# Side-chain requirements for an antibody against a Chlorobiaceae DUF721 protein

The largely helical site on this DUF721 domain-containing protein from Chlorobiaceae posed a mixed chemical problem. Its tryptophan, methionine and phenylalanine lay among polar and charged groups, so a binder had to cover nonpolar surface while accommodating neighbours that are costly to remove from water.

Target sequence: MSRTKNPKQFSVVAGEMCQVLGLTEAYQQYKTLQVWKSVVGDTISASTTIERFSNGVLFIRVKNSTWRMELNFRKQNILEKLNAALENSMVKEIIFK

Starting antibody Fv: VH: QVQLQESGPGLVKPSETLSLTCTVSGFSDSDYIEHWVRQAPGKGLEWLGVILLTRIIFYNTPFTSRLTISVDTSKNQFSLKLSSVTAADTAVYYCARNEDDDSAHWGQGTLVTVSS VL: EIVLTQSPDFQSVTPKEKVTITCRASQSVGSELHWYQQKPDQSPKLLIKHASTLASGIPSRFSGSGSGTDFTLTINSLEAEDAATYYCQQVFTLPITFGQGTKLEIK

The two are predicted to dock like this:
């Protein structure tokens, strides 16, 4: 019967939760990069490069102006799919450049 | 150099279907996006729809129930059908293409008159 | 839908003068605004792409500026051949929309 909790164990769990919360932005950046290809498909992924994700804004470098126009037209759909795949709403804006 | 030219009947009766074809000639290895645009006499430009380079087609909202855009790649053509036309559909109809170098190519335009 | 409002609707201008035409968007379009020139009985001709980039073959007297909601087309030293109707176009989001046009005449 070794299931004892004491104040130190509880404070360690709380500290671990704070650490996880403190790393949430970095984790979301990693997840966003991982899901991009699955959300937009191989063709779009091959024509794009994830440049960065900062403060809810995803910056995507695009191969040429016709791809940029197409992706801008599909931006809201892509944003919804990204946030659904991430199970959150942390991506607030996509900028195609 | 890429060139676009609209073709089709210049006179269409009310309630019938307006049908136009844009023929693209000349060679380009560019990705491209293609559009239909119209202009009523003495009025401004009105965008009708787009064919994306992935072949997805979007229509302007007022036209979603009446407008069909289609592509025939083997003939280098794309087409427009607008059903149930009225006098309000009288316009010069343009086809257009945007390419990777940000160039814009427009057909000469064709006047379609909706009249009894 | 993004509404583009041009100003003025009409302008009569002396040759060699500077002309300024404005386009205001009802919401931000970033830099995805183009300018077209249309002469009577002709198709539109692209002048300025992406707010400020001169299209191929367009004289350097044409220039564009702005971003977001406020855009300007400038013709430095107007020539007689510049008499036309000018349209702004946004390609930021669907539907693609045009301004109502600015008709430019030569005095």

All structures and outcomes were computed, and none was confirmed by experiment. HC and LC denote the binder's heavy and light chains, each numbered sequentially rather than by an antibody convention. Each candidate was built on and compared with the best design so far, called the reference.

## 1. HC 33 and LC 93

With I to L at HC position 33 and T to N at LC position 93, predicted affinity declined. HC I33 had rested against target T66 and M69, while LC T93 only grazed target F73. The candidate could not be placed reliably, leaving the cause unresolved.

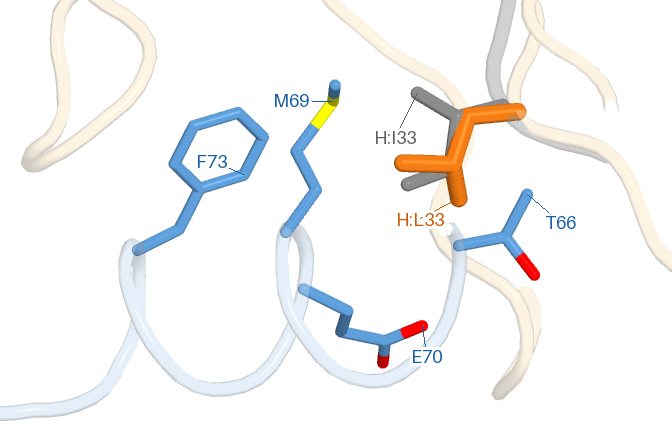
I to L at HC position 33 near target T66, M69, E70 and F73, with the old side chain gray, the new orange and the target blue. In every panel, a dashed line is a polar contact in that particular model; a bond that most other predictions lack is treated as absent in the text.

## 2. HC 54 and LC 91

Together, T to N at HC position 54 and V to W at LC position 91 hindered modelled binding. HC T54 had hydrogen-bonded to target E70, and LC V91 had contacted target M69. No dependable pose emerged, but disrupted bonding or crowding by tryptophan was plausible.

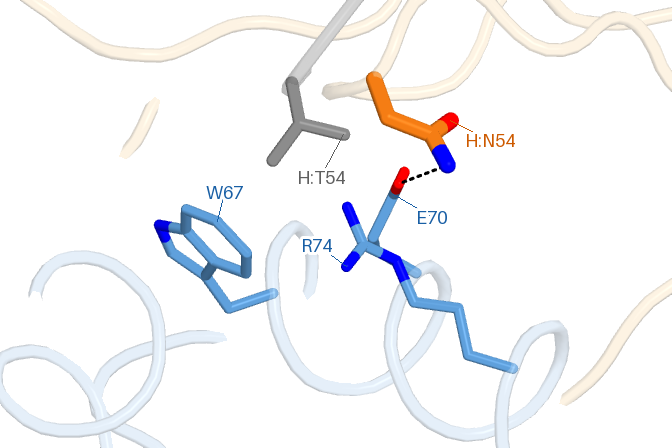
T to N at HC position 54, with target W67, E70 and R74.

## 3. HC 54

When T to R at HC position 54 was introduced alone, the prediction was a large impairment. Threonine had lain against target W67 and bonded to E70 through both backbone and side chain. Arginine gave no trustworthy pose, suggesting that a compact fit mattered more than a charge opposite to E70.

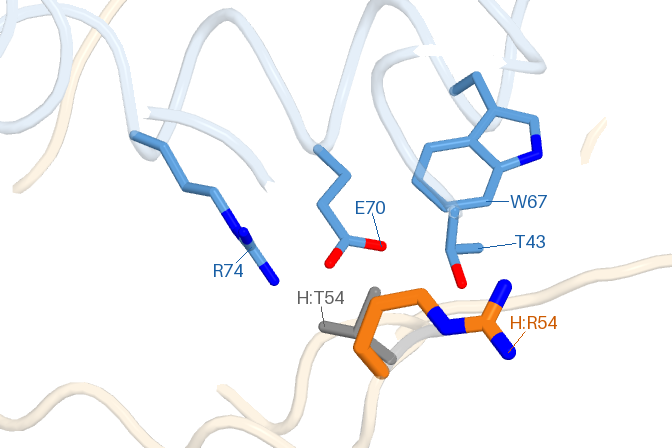
T to R at HC position 54, with target T43, W67, E70 and R74.

## 4. LC 96

Affinity with I to V at LC position 96 was estimated to be far higher, and this candidate became the reference. Both side chains contacted target F73, and HC N98 now met target M69. Removing a methylene group may have let the neighbouring loops settle closer.

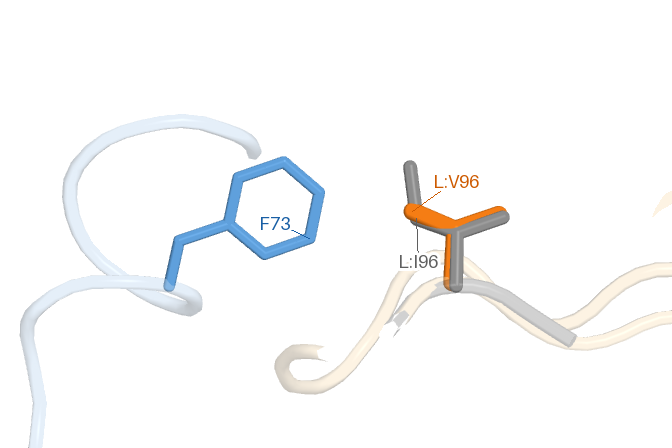
I to V at LC position 96, beside target F73.

## 5. HC 34

The candidate carrying E to I at HC position 34 showed far weaker predicted binding. The glutamate had made no persistent target contact, and the new complex was uncertain, so contacts offered no explanation. An indirect role in supporting the loops was possible.

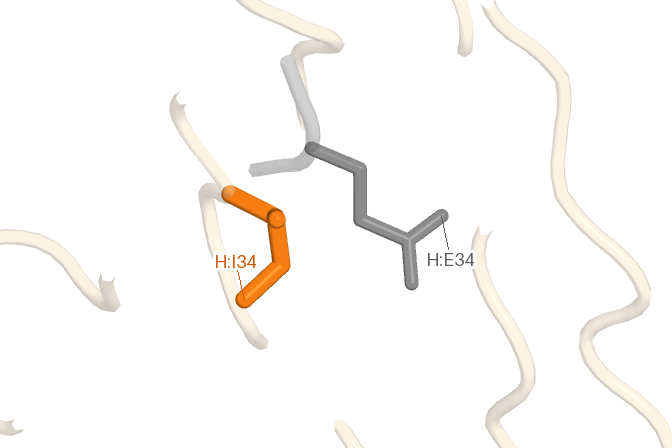
E to I at HC position 34, with no target residue close enough to draw.

## 6. LC 93 and 94

Once T to K at LC position 93 and L to V at LC position 94 were present, computed affinity was higher, and both were kept. LC K93 still only brushed target F73, while LC V94 preserved packing against it. HC I56 and F58 gained contact with target R74, perhaps through a shift that neither substitution could claim alone.

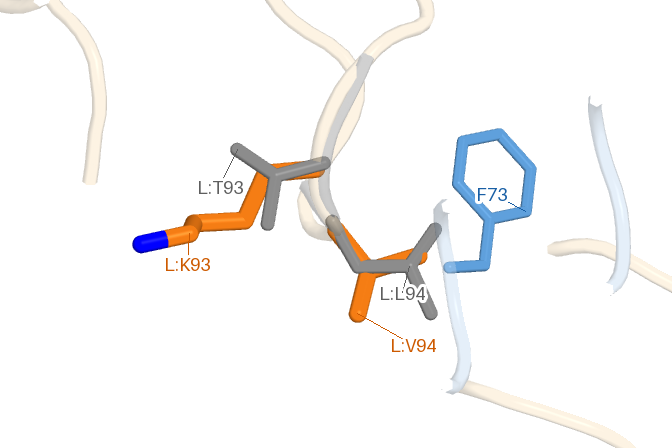
T to K at LC position 93 and L to V at 94, beside target F73.

## 7. HC 52 and LC 96

In silico, L to D at HC position 52 with V to K at LC position 96 sharply reduced affinity. HC L52 had covered target E70, F73 and R74, and LC V96 had also met F73. No reliable pose remained, consistent with the cost of burying charges around an aromatic ring.

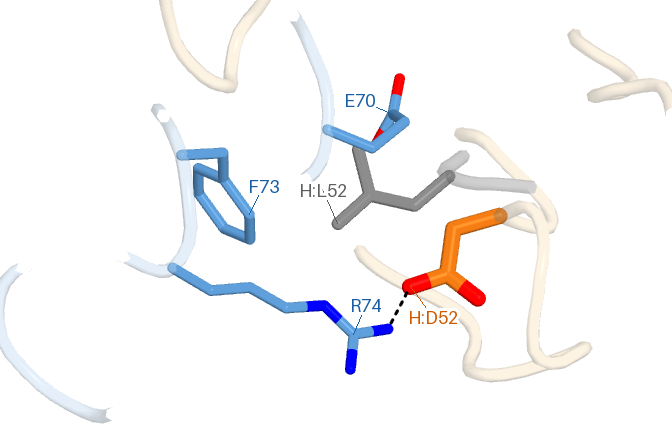
L to D at HC position 52, with target E70, F73 and R74.

## 8. HC 31 and 100

For this binder, D to H at HC position 31 plus D to Y at HC position 100 hindered predicted binding. HC H31 lost the hydrogen bond to target N64 and only skimmed W67. HC Y100 still bonded to target N64 but no longer to S65 or T66. A new backbone bond from HC E99 to target T66 apparently did not compensate.

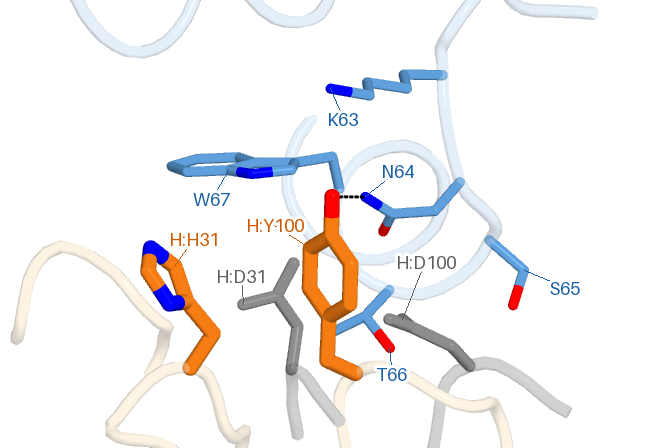
D to H at HC position 31 and D to Y at 100, along target K63 through W67.

## 9. HC 33 and 52

Introducing I to L at HC position 33 and L to K at HC position 52 greatly impaired modelled binding. HC K52 formed a salt bridge with target E70 but gave up leucine's contacts with F73 and R74. HC L33 no longer reached target E70, and HC L53 lost packing against target T66 and W67. The lost packing probably outweighed the new charge pair.

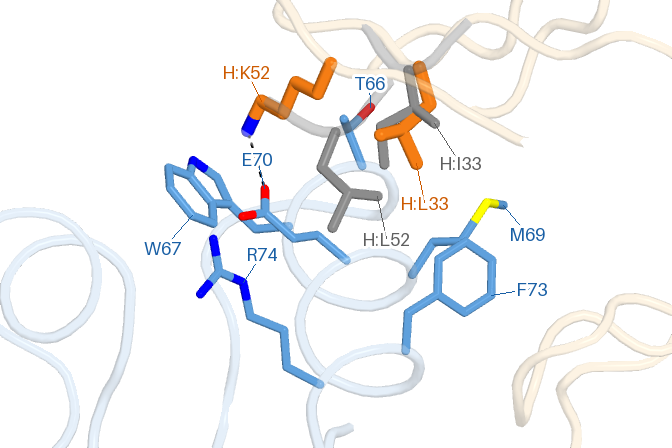
I to L at HC position 33 and L to K at 52, with target T66, E70, F73 and R74.

## 10. HC 102 and LC 93

With D to L at HC position 102 and K to L at LC position 93, estimated affinity was close to that of the reference, which was retained. HC L102 replaced a hydrogen bond to target S65 with packing, and LC L93 remained marginal to target F73. A new bond between LC H50 and target R68 may have offset the loss.

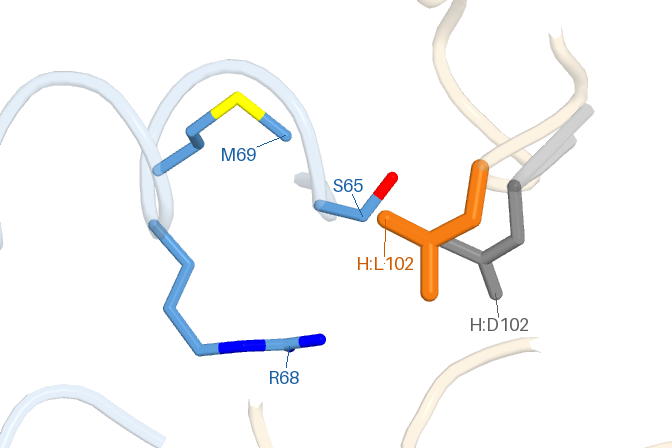
D to L at HC position 102, with target S65, R68 and M69.

## 11. HC 58, LC 91 and 92

This candidate combined F to Y at HC position 58, V to L at LC position 91 and F to Y at LC position 92. Its predicted binding was on par with the reference, and it was not adopted. HC Y58 kept contact with target R74. LC Y92 added a hydrogen bond to target K75, while LC L91 held target M69 but lost F73, changes that possibly cancelled.

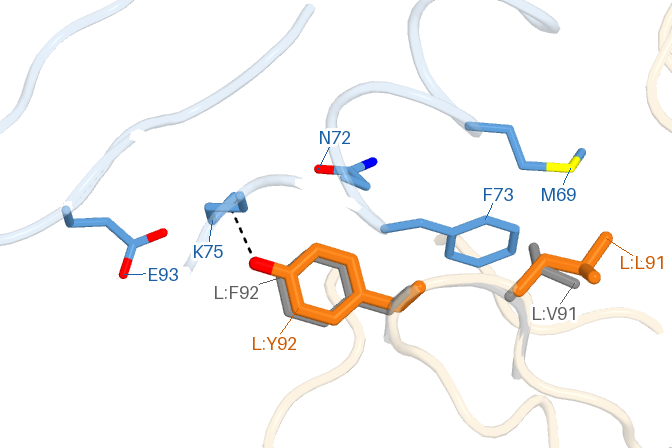
V to L at LC position 91 and F to Y at 92, with target M69, N72, F73 and K75.

## 12. HC 99, LC 30 and 92

Once E to H at HC position 99, G to R at LC position 30 and F to Y at LC position 92 were present, expected affinity was higher, and all were carried forward. LC Y92 stayed against target N72 and bonded to K75, while LC R30 just reached target I95. The HC H99 backbone bonded to target T66, which glutamate had only brushed. HC D31 gained a bond to target W67 and HC V50 met target F73, although HC D100 lost hydrogen bonds. No single substitution could be credited.

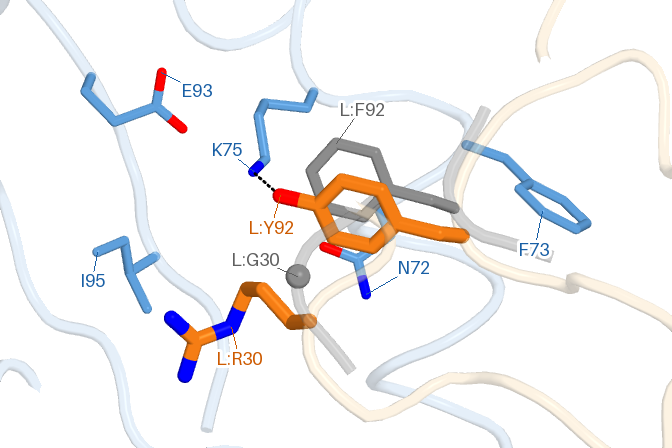
G to R at LC position 30 and F to Y at 92, with target N72, K75 and I95.

## 13. LC 92

In silico, affinity fell steeply with Y to R at LC position 92. Tyrosine's packing against target N72 and bond to K75 gave way to a positive charge near that lysine. Repulsion probably contributed, and HC H99 and D100 also lost their backbone bonds to target T66.

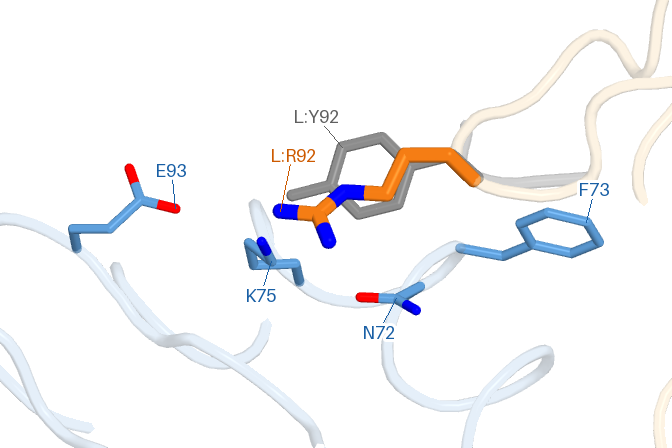
Y to R at LC position 92, with target N72, F73, K75 and E93.

## 14. HC 32

The substitution Y to M at HC position 32 was predicted to be neutral and was not kept. Either side chain only grazed target T66, which may explain the tolerance. Nearby gains, including a salt bridge from HC D31 to target K63, came with losses of packing.

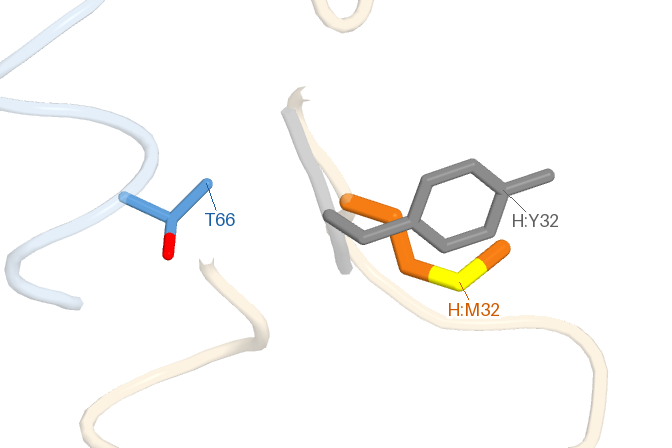
Y to M at HC position 32, beside target T66.

## 15. HC 58, LC 32 and 94

With F to T at HC position 58, E to Y at LC position 32 and V to Y at LC position 94, the computed verdict was severe impairment. HC F58 and LC V94 had flanked target F73, and LC E32 had formed a salt bridge with target R68. Without a credible pose, altered packing and the lost charge could not be separated as causes.

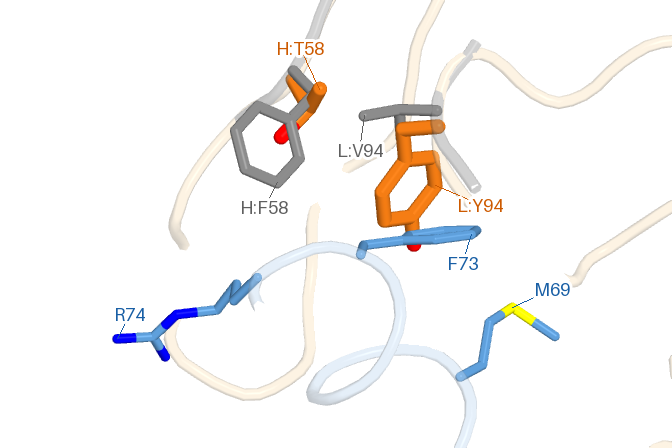
F to T at HC position 58 and V to Y at LC position 94, overlaid on the reference pose with target M69, F73 and R74.

## 16. HC 29, 98 and 99

Affinity with D to S at HC position 29, N to D at 98 and H to D at 99 was estimated to be about the same, so the reference stood. HC position 29 still lacked steady contact. HC D98 sat more firmly against target M69, while HC D99 lost the backbone bond to target T66, possibly an even exchange.

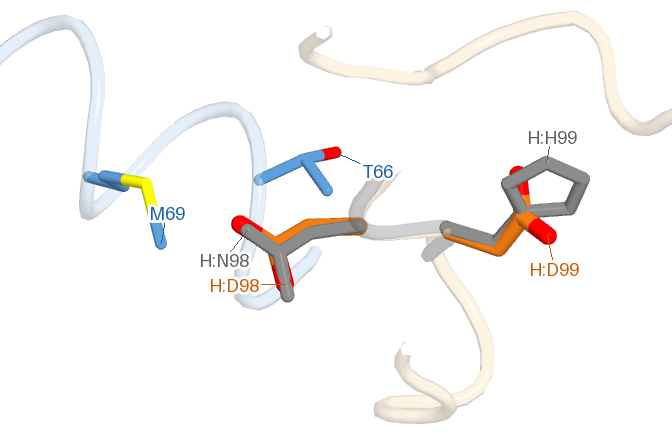
N to D at HC position 98 and H to D at 99, with target T66 and M69.

## 17. HC 54 and LC 32

The candidate bearing T to D at HC position 54 and E to D at LC position 32 showed far weaker modelled binding. HC T54 had bonded to target E70 and R74, and LC E32 had paired with target R68. The new pose was uncertain, but HC D54 might have repelled E70, and the shorter LC D32 might have missed R68.

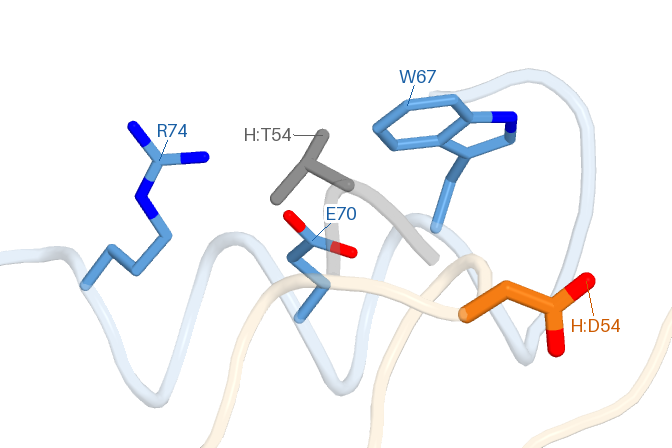
T to D at HC position 54, overlaid on the reference pose with target W67, E70 and R74.

## 18. HC 33 and 53, LC 30

Once I to L at HC position 33, L to D at HC position 53 and R to Q at LC position 30 were present, predicted affinity was far lower. HC I33 and L53 had together covered target T66, W67, M69 and E70, whereas LC R30 had been peripheral. No reliable complex emerged, although replacing leucine with an acid near target E70 was a plausible liability.

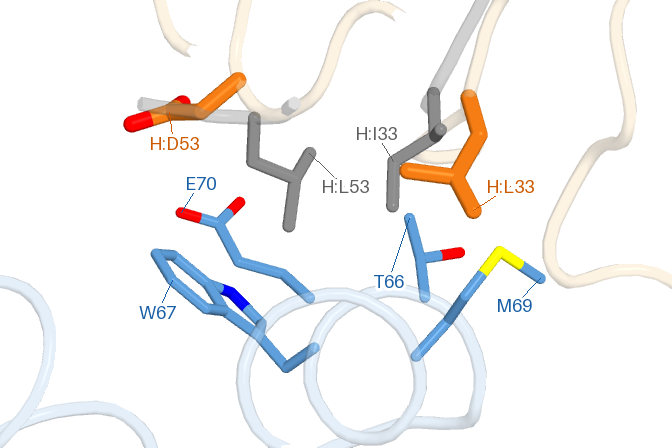
I to L at HC position 33 and L to D at 53, overlaid on the reference pose with target T66, W67, M69 and E70.

## The resulting design and the target's preferences

Candidate 12, which included the substitutions of candidates 4 and 6, was the best overall, with a confidently modelled interface and far stronger predicted binding than the start.

Final sequence: VH: QVQLQESGPGLVKPSETLSLTCTVSGFSDSDYIEHWVRQAPGKGLEWLGVILLTRIIFYNTPFTSRLTISVDTSKNQFSLKLSSVTAADTAVYYCARNHDDDSAHWGQGTLVTVSS VL: EIVLTQSPDFQSVTPKEKVTITCRASQSVRSELHWYQQKPDQSPKLLIKHASTLASGIPSRFSGSGSGTDFTLTINSLEAEDAATYYCQQVYKVPVTFGQGTKLEIK

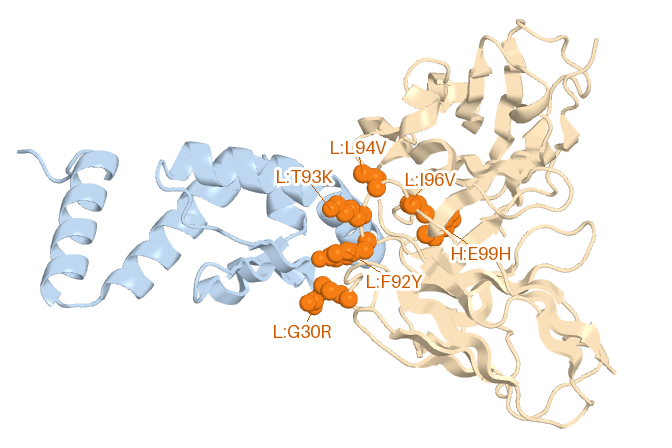
The whole final complex, with the target pale blue, the binder pale orange and side chains that differ from the start as orange spheres.

The predictions favored nonpolar cover for the target helix from T66 to R74, supplied by HC I33, V50, L52, L53, I56 and F58. Around target M69 and F73, they favored compact valines at LC positions 91, 94 and 96, although only the benefit at 96 was isolated.

Among polar contacts, they favored threonine at HC position 54 for target E70, glutamate at LC position 32 for target R68, and tyrosine at LC position 92 for target N72 and K75. HC D31, D100 and the backbone of H99 supplied hydrogen bonds along target N64 through W67. Much of this evidence came from combined substitutions.

The predictions argued against charges at HC positions 52 to 54 and LC position 96, a positive charge beside target K75, and, less certainly, large aromatics at LC positions 91 and 94. They also favored keeping HC E34, despite its lack of steady contact with the target.